An arginine near the start of the target chain, long, positively charged and able to donate several hydrogen bonds, is the most distinctive residue of this site. The target is an insertion element IS402-like domain-containing protein from Actinomycetes, possibly a single domain of it, and the binder is a 75-residue minibinder. All structures and effects on binding described here are inferred by computation, not observed in experiments.

The target sequence: MEVLARRLVPDEMWEVARALMPGRRPRRQGGGRAAADARTVMTAVVYVITSGCAWQNLPPAFGVTVPTAHRWFTRWTEANLWQNLCESTAHDPALAEWTRAIRDAAACRVYD

The starting binder: DFYEYYKKLEEAEERAKSKQEMIEEYQEIALSMIIDLTSEIAKAESPERKRRLKKMRRNVRAMIEKLIEKLAEMQ

In silico complex, binder last:
């Protein structure tokens, strides 16, 4: 799982994405580590949209519920996160290629 | 080219030192293939090519999902 997760959301991509996320996560919200952190959720979302699988088929091994993954996908898409991620990774050609693929995949899944 | 990914899977099996290492290498190769397929689907102009690429991606996705299950069983 860790190897796949790092391929889906590389460390450099995560650092950029974290800075772009809408609002700060409230620290008082979490009851514990069982609540999905933002990187874990992004990993599950990126898998679903780039693999083309149905949201209902999100593998449980990602540790994220389907409603949580879909809700954050919607929220990030409405905040234009995918385009901003492309623009902020343009300096690294390999990373930019992947973030463009993610953006295009997200566009295909809107209102899905 | 996508045929090259199938050669890489065979080579990973031959050089892997453990079953876990083989499965992890398979996942990396299959994910790279998913990345390329997703890019090609976005560029495809023919509905027939798009459908064929989506079918291939579905098959690779099924392989990745099996590998995820196998690693979870090994934990």

That arginine is the target's Arg7, and at the outset it takes a hydrogen bond from binder Ser32. Along the same binder helix, the second, Leu31, Ile34 and Ile35 rest against the target's Leu4, Ser51 and Trp98, respectively, while Thr38 hydrogen-bonds to the backbone of target Thr50. From the third helix, Arg57 and Arg61 bond to the backbone of target Thr50 and Ser51. Each trial makes one or more replacements in the binder and is compared with the best design so far, the incumbent.

Trial 1 makes the replacement R57H, and the variant is predicted to bind more tightly. Binder Arg57 hydrogen-bonds to the backbone of target Thr50; histidine keeps that bond and also lies against target Ser51. Elsewhere, binder Ile64 comes into contact with the target's Tyr47. A compact ring may settle against this stretch more easily than a long, flexible chain, at least in the present pose. His57 is carried forward.

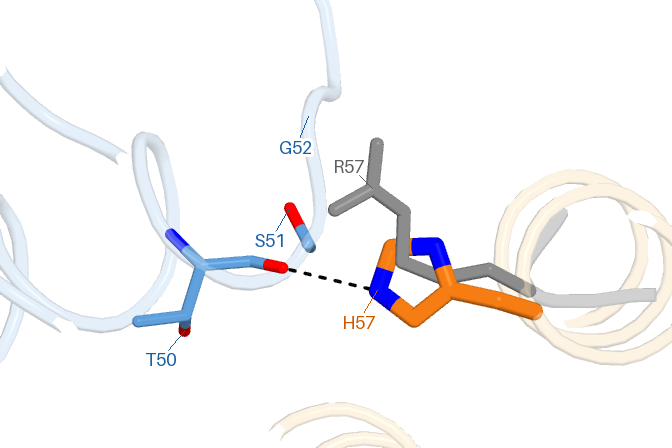
R57H beside target Thr50, Ser51 and Gly52, with the old side chain in gray, the new one in orange and the target's residues in blue. Only one of the repeated predictions is pictured each time, with dashes for its possible hydrogen bonds; the discussion ignores those that don't recur across predictions.

Trial 2 combines L31A and I35R, giving a design that is superior by the score. In the incumbent, binder Leu31 touches target Met1, Leu4 and Tyr47, whereas the small alanine sits against Arg7. Arg35 gives up the isoleucine's contact with target Leu8, stays against Arg7 and Trp98, and hydrogen-bonds to the Arg7 backbone, although this brings two positive charges close together.

The pose shifts as well. Binder Glu28 leaves target Met1 and Leu4, and Asp36 loses a salt bridge with Arg7, but binder Gln27 now bonds to the backbone of target Met1 and Glu2. The gain may come from this reseating, and neither replacement can be credited alone. Both enter the incumbent.

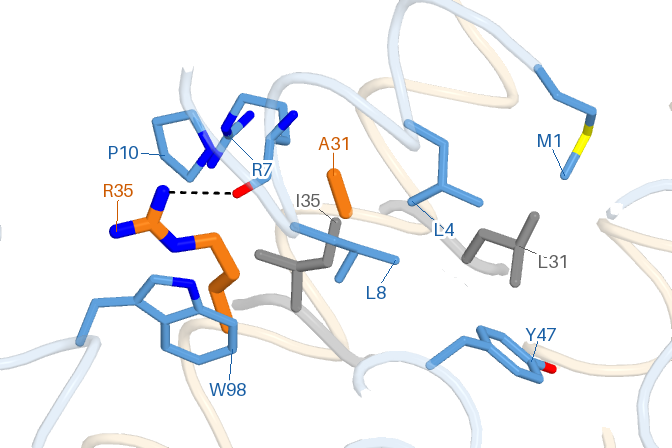
L31A and I35R among target Met1, Leu4, Arg7, Leu8, Tyr47 and Trp98.

In trial 3, E28D leaves predicted binding essentially unchanged. Binder Glu28 forms a salt bridge with target Arg7, and the shorter aspartate preserves it. A backbone hydrogen bond to Arg7 appears, as does a bond from binder Ser32, without any net benefit. Either acid seems able to serve here, and the incumbent keeps Glu28.

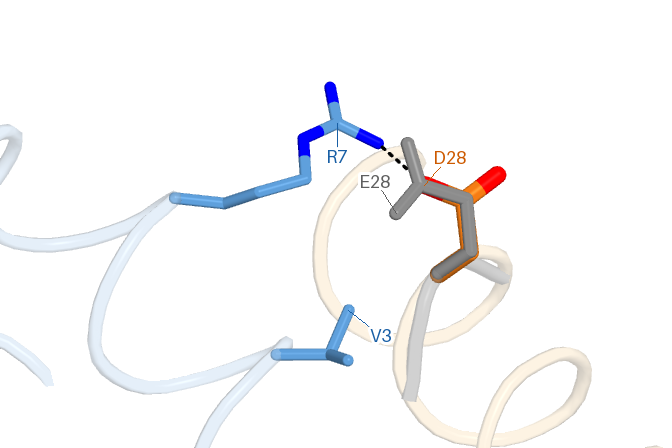
E28D with target Val3 and Arg7.

Trial 4 pairs R35N with E65S and is expected to yield a weaker binder. Asn35 still touches target Trp98 but loses both the arginine's contact with Arg7 and its bond to that residue's backbone. Binder Glu65 only grazes target Tyr47 and Cys53, and serine grazes Tyr47 alone. The short, polar asparagine is the likelier cause, since more contact disappears there, but the pairing leaves this unproven. Neither is kept.

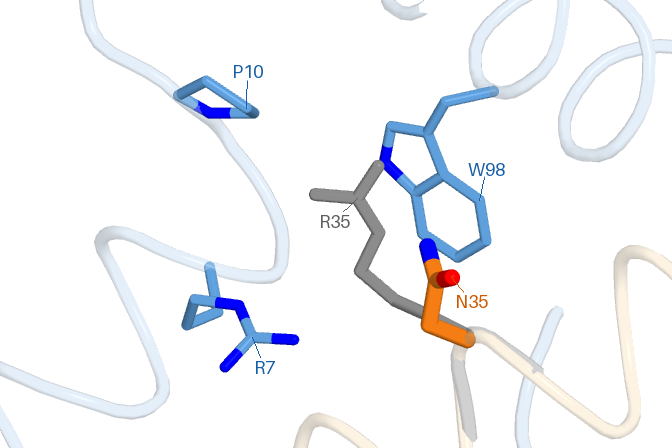
R35N with target Arg7, Pro10 and Trp98.

With Q27L and R35F, trial 5 is far inferior by the score. The variant cannot be placed reliably on the target, so only the old contacts offer clues. Binder Gln27 by now hydrogen-bonds along the backbone of target Met1, Glu2, Val3 and Leu4, which a leucine side chain cannot do. Phenylalanine likewise cannot make Arg35's bond to the Arg7 backbone, and its rigid ring may fit poorly beside Trp98. Either could be responsible, and the incumbent stands.

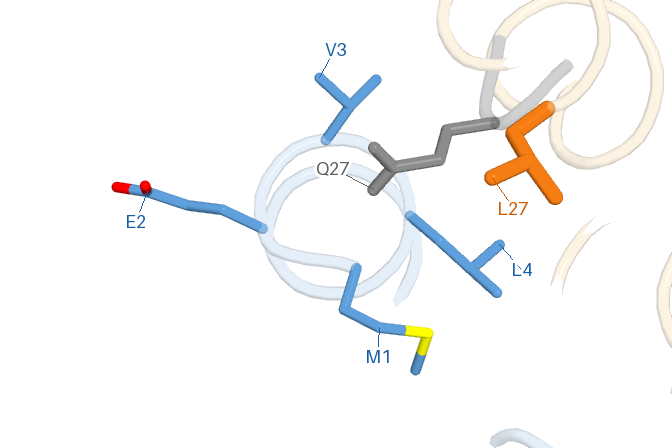
Q27L beside target Met1, Glu2, Val3 and Leu4.

The replacement in trial 6 is I68E, predicted to bind much more weakly. Binder Ile68, on the third helix, nestles against the target's Met1, Tyr47 and Pro59; with glutamate, no dependable arrangement of the complex emerges. Placing a carboxylate among these largely nonpolar side chains probably strips it of water without offering a charged partner. Because the replacement comes alone, it is direct evidence that this position matters. Ile68 stays.

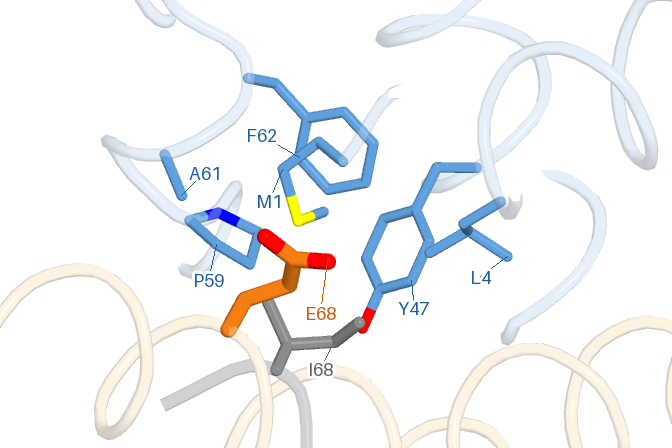
I68E, laid onto the earlier design's pose, among target Met1, Leu4, Tyr47, Pro59, Ala61 and Phe62.

Trial 7 introduces E24W and E28W, and the result is expected to be a much weaker binder. Binder Glu24 has only a glancing contact with target Val3, while Glu28 supplies the salt bridge to Arg7. The model finds no convincing position for the variant. Losing the acid, adding two bulky rings, or both could explain this, and the pair is discarded.

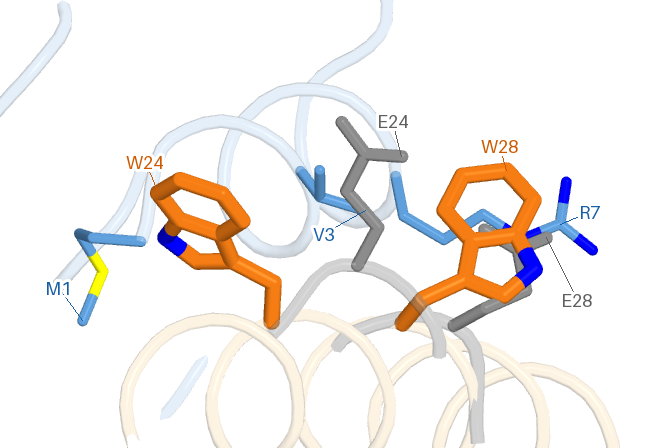
E24W and E28W near target Met1, Val3 and Arg7.

A30P and E65P, in trial 8, are far inferior by the score. Binder Ala30 merely brushes target Leu4, and Glu65 is just as marginal at Tyr47 and Cys53, yet the variant's docking becomes uncertain. The lost contacts seem too small to explain that. Proline lacks the backbone hydrogen that a helix needs for its internal bonding, so these replacements plausibly distort both helices that face the target. The incumbent is unchanged.

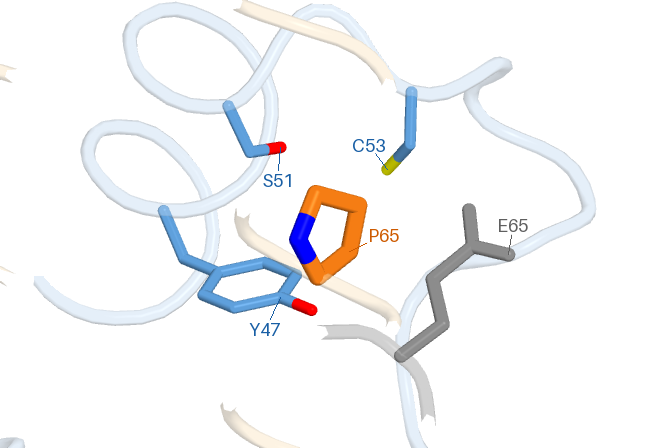
E65P near target Tyr47, Ser51 and Cys53.

Trial 9 tests E28R with A42R, a combination predicted to bind far more weakly. At binder position 28, the salt bridge with target Arg7 becomes a meeting of like charges. Binder Ala42 lies against target Ala101 and Asp104; arginine there gains a salt bridge with Asp104 but also approaches the target's Arg100 and Arg103. Although binder Arg35 is no longer close to the charge of Arg7, new repulsion at both replaced positions probably outweighs the gains. Both are dropped.

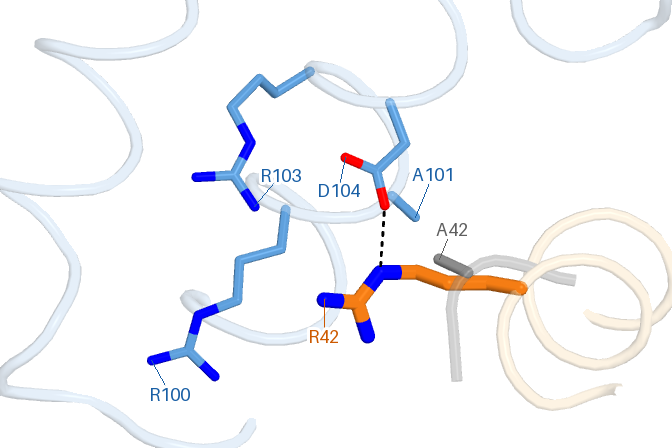
A42R with target Arg100, Ala101, Arg103 and Asp104.

For trial 10, A31G and I34A together are expected to make a much weaker binder. Binder Ala31 touches target Arg7, and Ile34 fills the space beside Leu8, Tyr47 and Thr50. Without them, the binder has no well-defined place on the target. Trimming the isoleucine likely leaves a hollow in the middle of the interface, while glycine removes a methyl group and tends to loosen a helix. Their shares cannot be separated, and neither is retained.

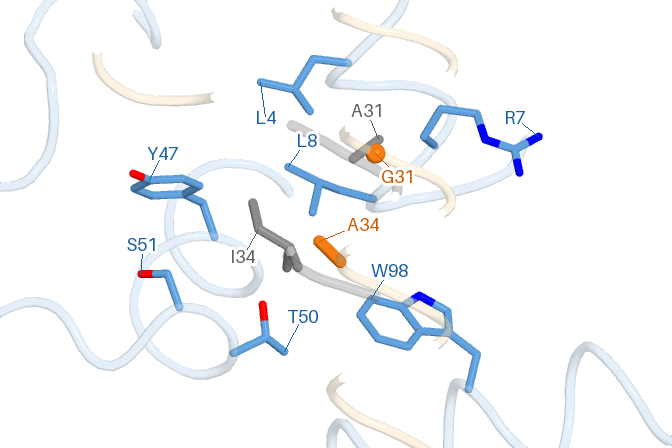
A31G and I34A among target Leu4, Arg7, Leu8, Tyr47, Thr50, Ser51 and Trp98.

Trial 11, R35L, comes out about level with the incumbent by the score. Leucine keeps the contacts with target Arg7 and Trp98, shedding both the backbone hydrogen bond and the clash of charges. Binder Ala42 also slips away from target Asp104. The bond and the repulsion may roughly cancel, which suggests that covering Arg7 and Trp98 matters more than the bond itself. That would fit the result with asparagine, which reaches only Trp98. Arg35 remains.

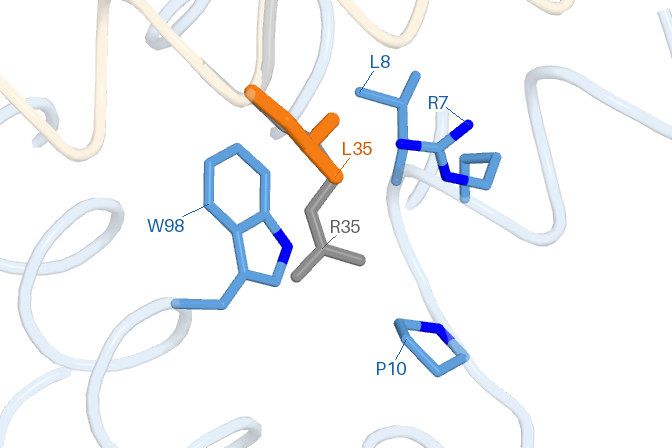
R35L among target Arg7, Leu8, Pro10 and Trp98.

In trial 12, the design with Q27Y and K43Q is predicted to bind much more weakly. Tyr27 leans on target Met1 and Leu4 but makes none of the glutamine's backbone hydrogen bonds. Binder Lys43 has a salt bridge with target Glu97, whereas Gln43 holds no lasting contact. Binder Ser32 gains a bond to Arg7, and Ile34 loses target Leu8. As in trial 5, a steep decline accompanies the removal of Gln27, though again another replacement comes with it. The variant is set aside.

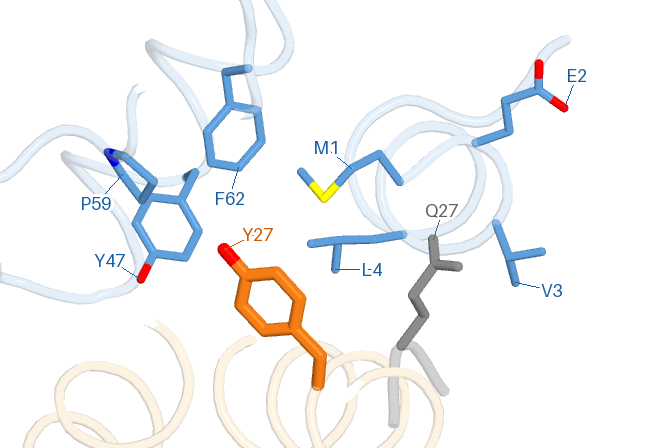
Q27Y with target Met1, Glu2, Val3, Leu4, Tyr47, Pro59 and Phe62.

Trial 13 joins K43Q to E65H and is expected to give a stronger binder. The salt bridge from position 43 to target Glu97 fades to a faint touch, and His65 only skims target Tyr47, Ser51 and Cys53. Elsewhere, binder Lys50 gains a salt bridge with target Asp104, while His57 loses its hold on Thr50 and Ser51. These contacts do not clearly explain the gain. Still, K43Q is evidently tolerable here, which points to Q27Y as the main problem in trial 12. Gln43 and His65 pass into the incumbent.

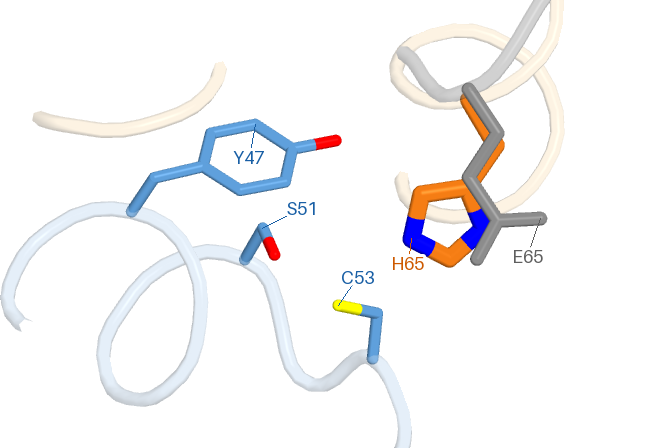
E65H near target Tyr47, Ser51 and Cys53.

H57R restores the original residue in trial 14, and the variant is inferior by the score. Binder His57 now has no steady partner, while arginine reaches target Ser51. Binder Glu28 and Ser32 add contacts with Arg7, but Ile34 trades Leu8 and Tyr47 for Ser51, and Gln27 loses its bond to the Glu2 backbone. Histidine is thus preferred in both backgrounds, perhaps less for its own contacts than for how it lets the rest of the binder sit. His57 is kept.

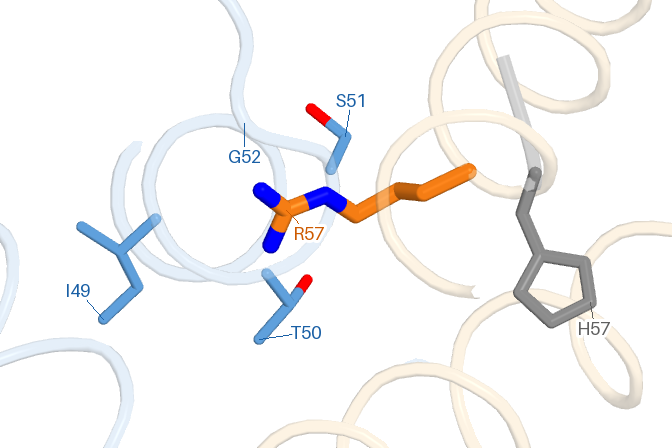
H57R, with the old binder laid onto the new pose, beside target Ile49, Thr50, Ser51 and Gly52.

Trial 15 combines A42S with H57R and is predicted to bind more weakly. Ser42 keeps the alanine's contacts with target Ala101 and Asp104 and adds a hydrogen bond to Asp104. Arg57 again touches target Ser51, and binder Glu28 and Ser32 again gain contacts with Arg7. Binder Ile34 moves toward Ser51 and away from Leu8, Tyr47 and Thr50. Since H57R is unfavorable alone, serine need not be at fault, but its new bond does not rescue the pair. The incumbent holds.

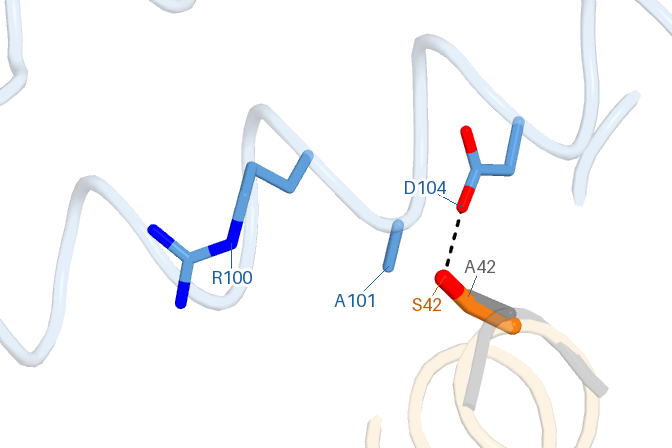
A42S beside target Arg100, Ala101 and Asp104.

With A31E and A72E, trial 16 is expected to produce a far weaker binder. Binder Ala31 sits against target Arg7, and Ala72 lies at the fringe near target Ala61; the variant yields no trustworthy model of the complex. An acid beside Arg7 might look attractive, but position 31 also faces the nonpolar patch that Leu31 once touched, where a charge could be costly. A contribution from Glu72 cannot be excluded. Neither replacement is adopted.

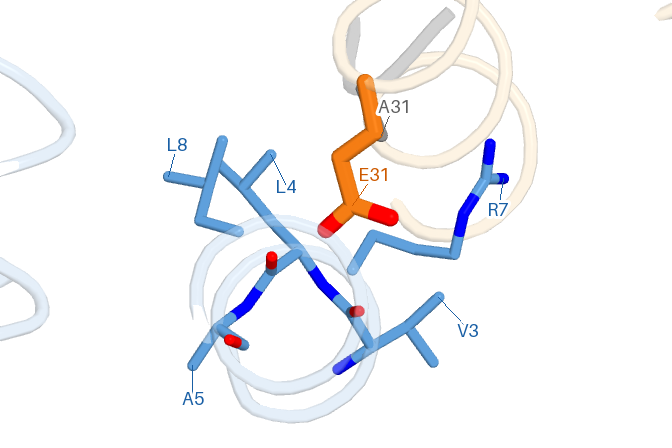
A31E, laid onto the earlier design's pose, among target Val3, Leu4, Ala5, Arg7 and Leu8.

The best design overall is the incumbent from trial 13, carrying L31A, I35R, K43Q, R57H and E65H. It is far superior to the start by the score, and its interface is predicted with confidence.

Its sequence: DFYEYYKKLEEAEERAKSKQEMIEEYQEIAASMIRDLTSEIAQAESPERKRRLKKMHRNVRAMIHKLIEKLAEMQ

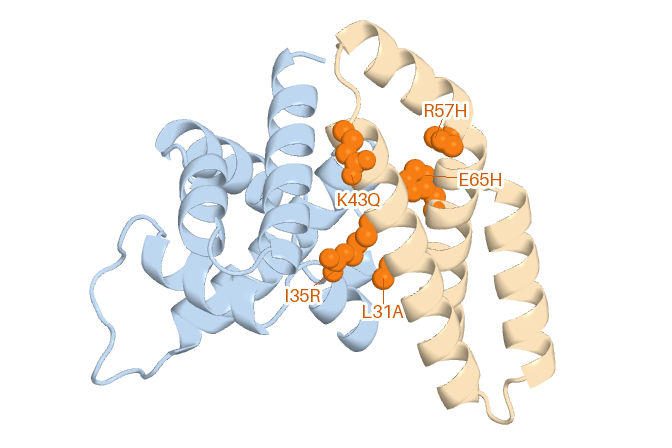
The whole final complex, with the target in pale blue, the binder in pale orange and the side chains that differ from the start as orange spheres.

For this target, the predictions favor a binder with a nonpolar center: Ile34 against target Leu8, Tyr47 and Thr50, Ile64 against Tyr47, and Ile68 against Met1, Tyr47 and Pro59. Around it they favor polar side chains with specific partners. Binder Gln27 bonds to the backbone of the target's first residues, Thr38 to the backbone of Thr50, and Lys50 pairs with Asp104, though the last two are never varied. Target Arg7 is best met by an acid at binder position 28, a small alanine at 31, and an arginine or leucine at 35 that also covers Trp98. Alanine suits position 42, and histidine is preferred to arginine at 57.

The predictions argue most directly against an acid at position 68. On the evidence of paired replacements, they also disfavor losing the glutamine at 27, trimming 31 and 34, putting acids at 31 and 72, placing tryptophans at 24 and 28, setting new positive charges at 28 and 42 beside the target's arginines, and inserting proline into the contacting helices. An added hydrogen bond or salt bridge does not by itself improve predicted binding, least of all when the central nonpolar contacts slip.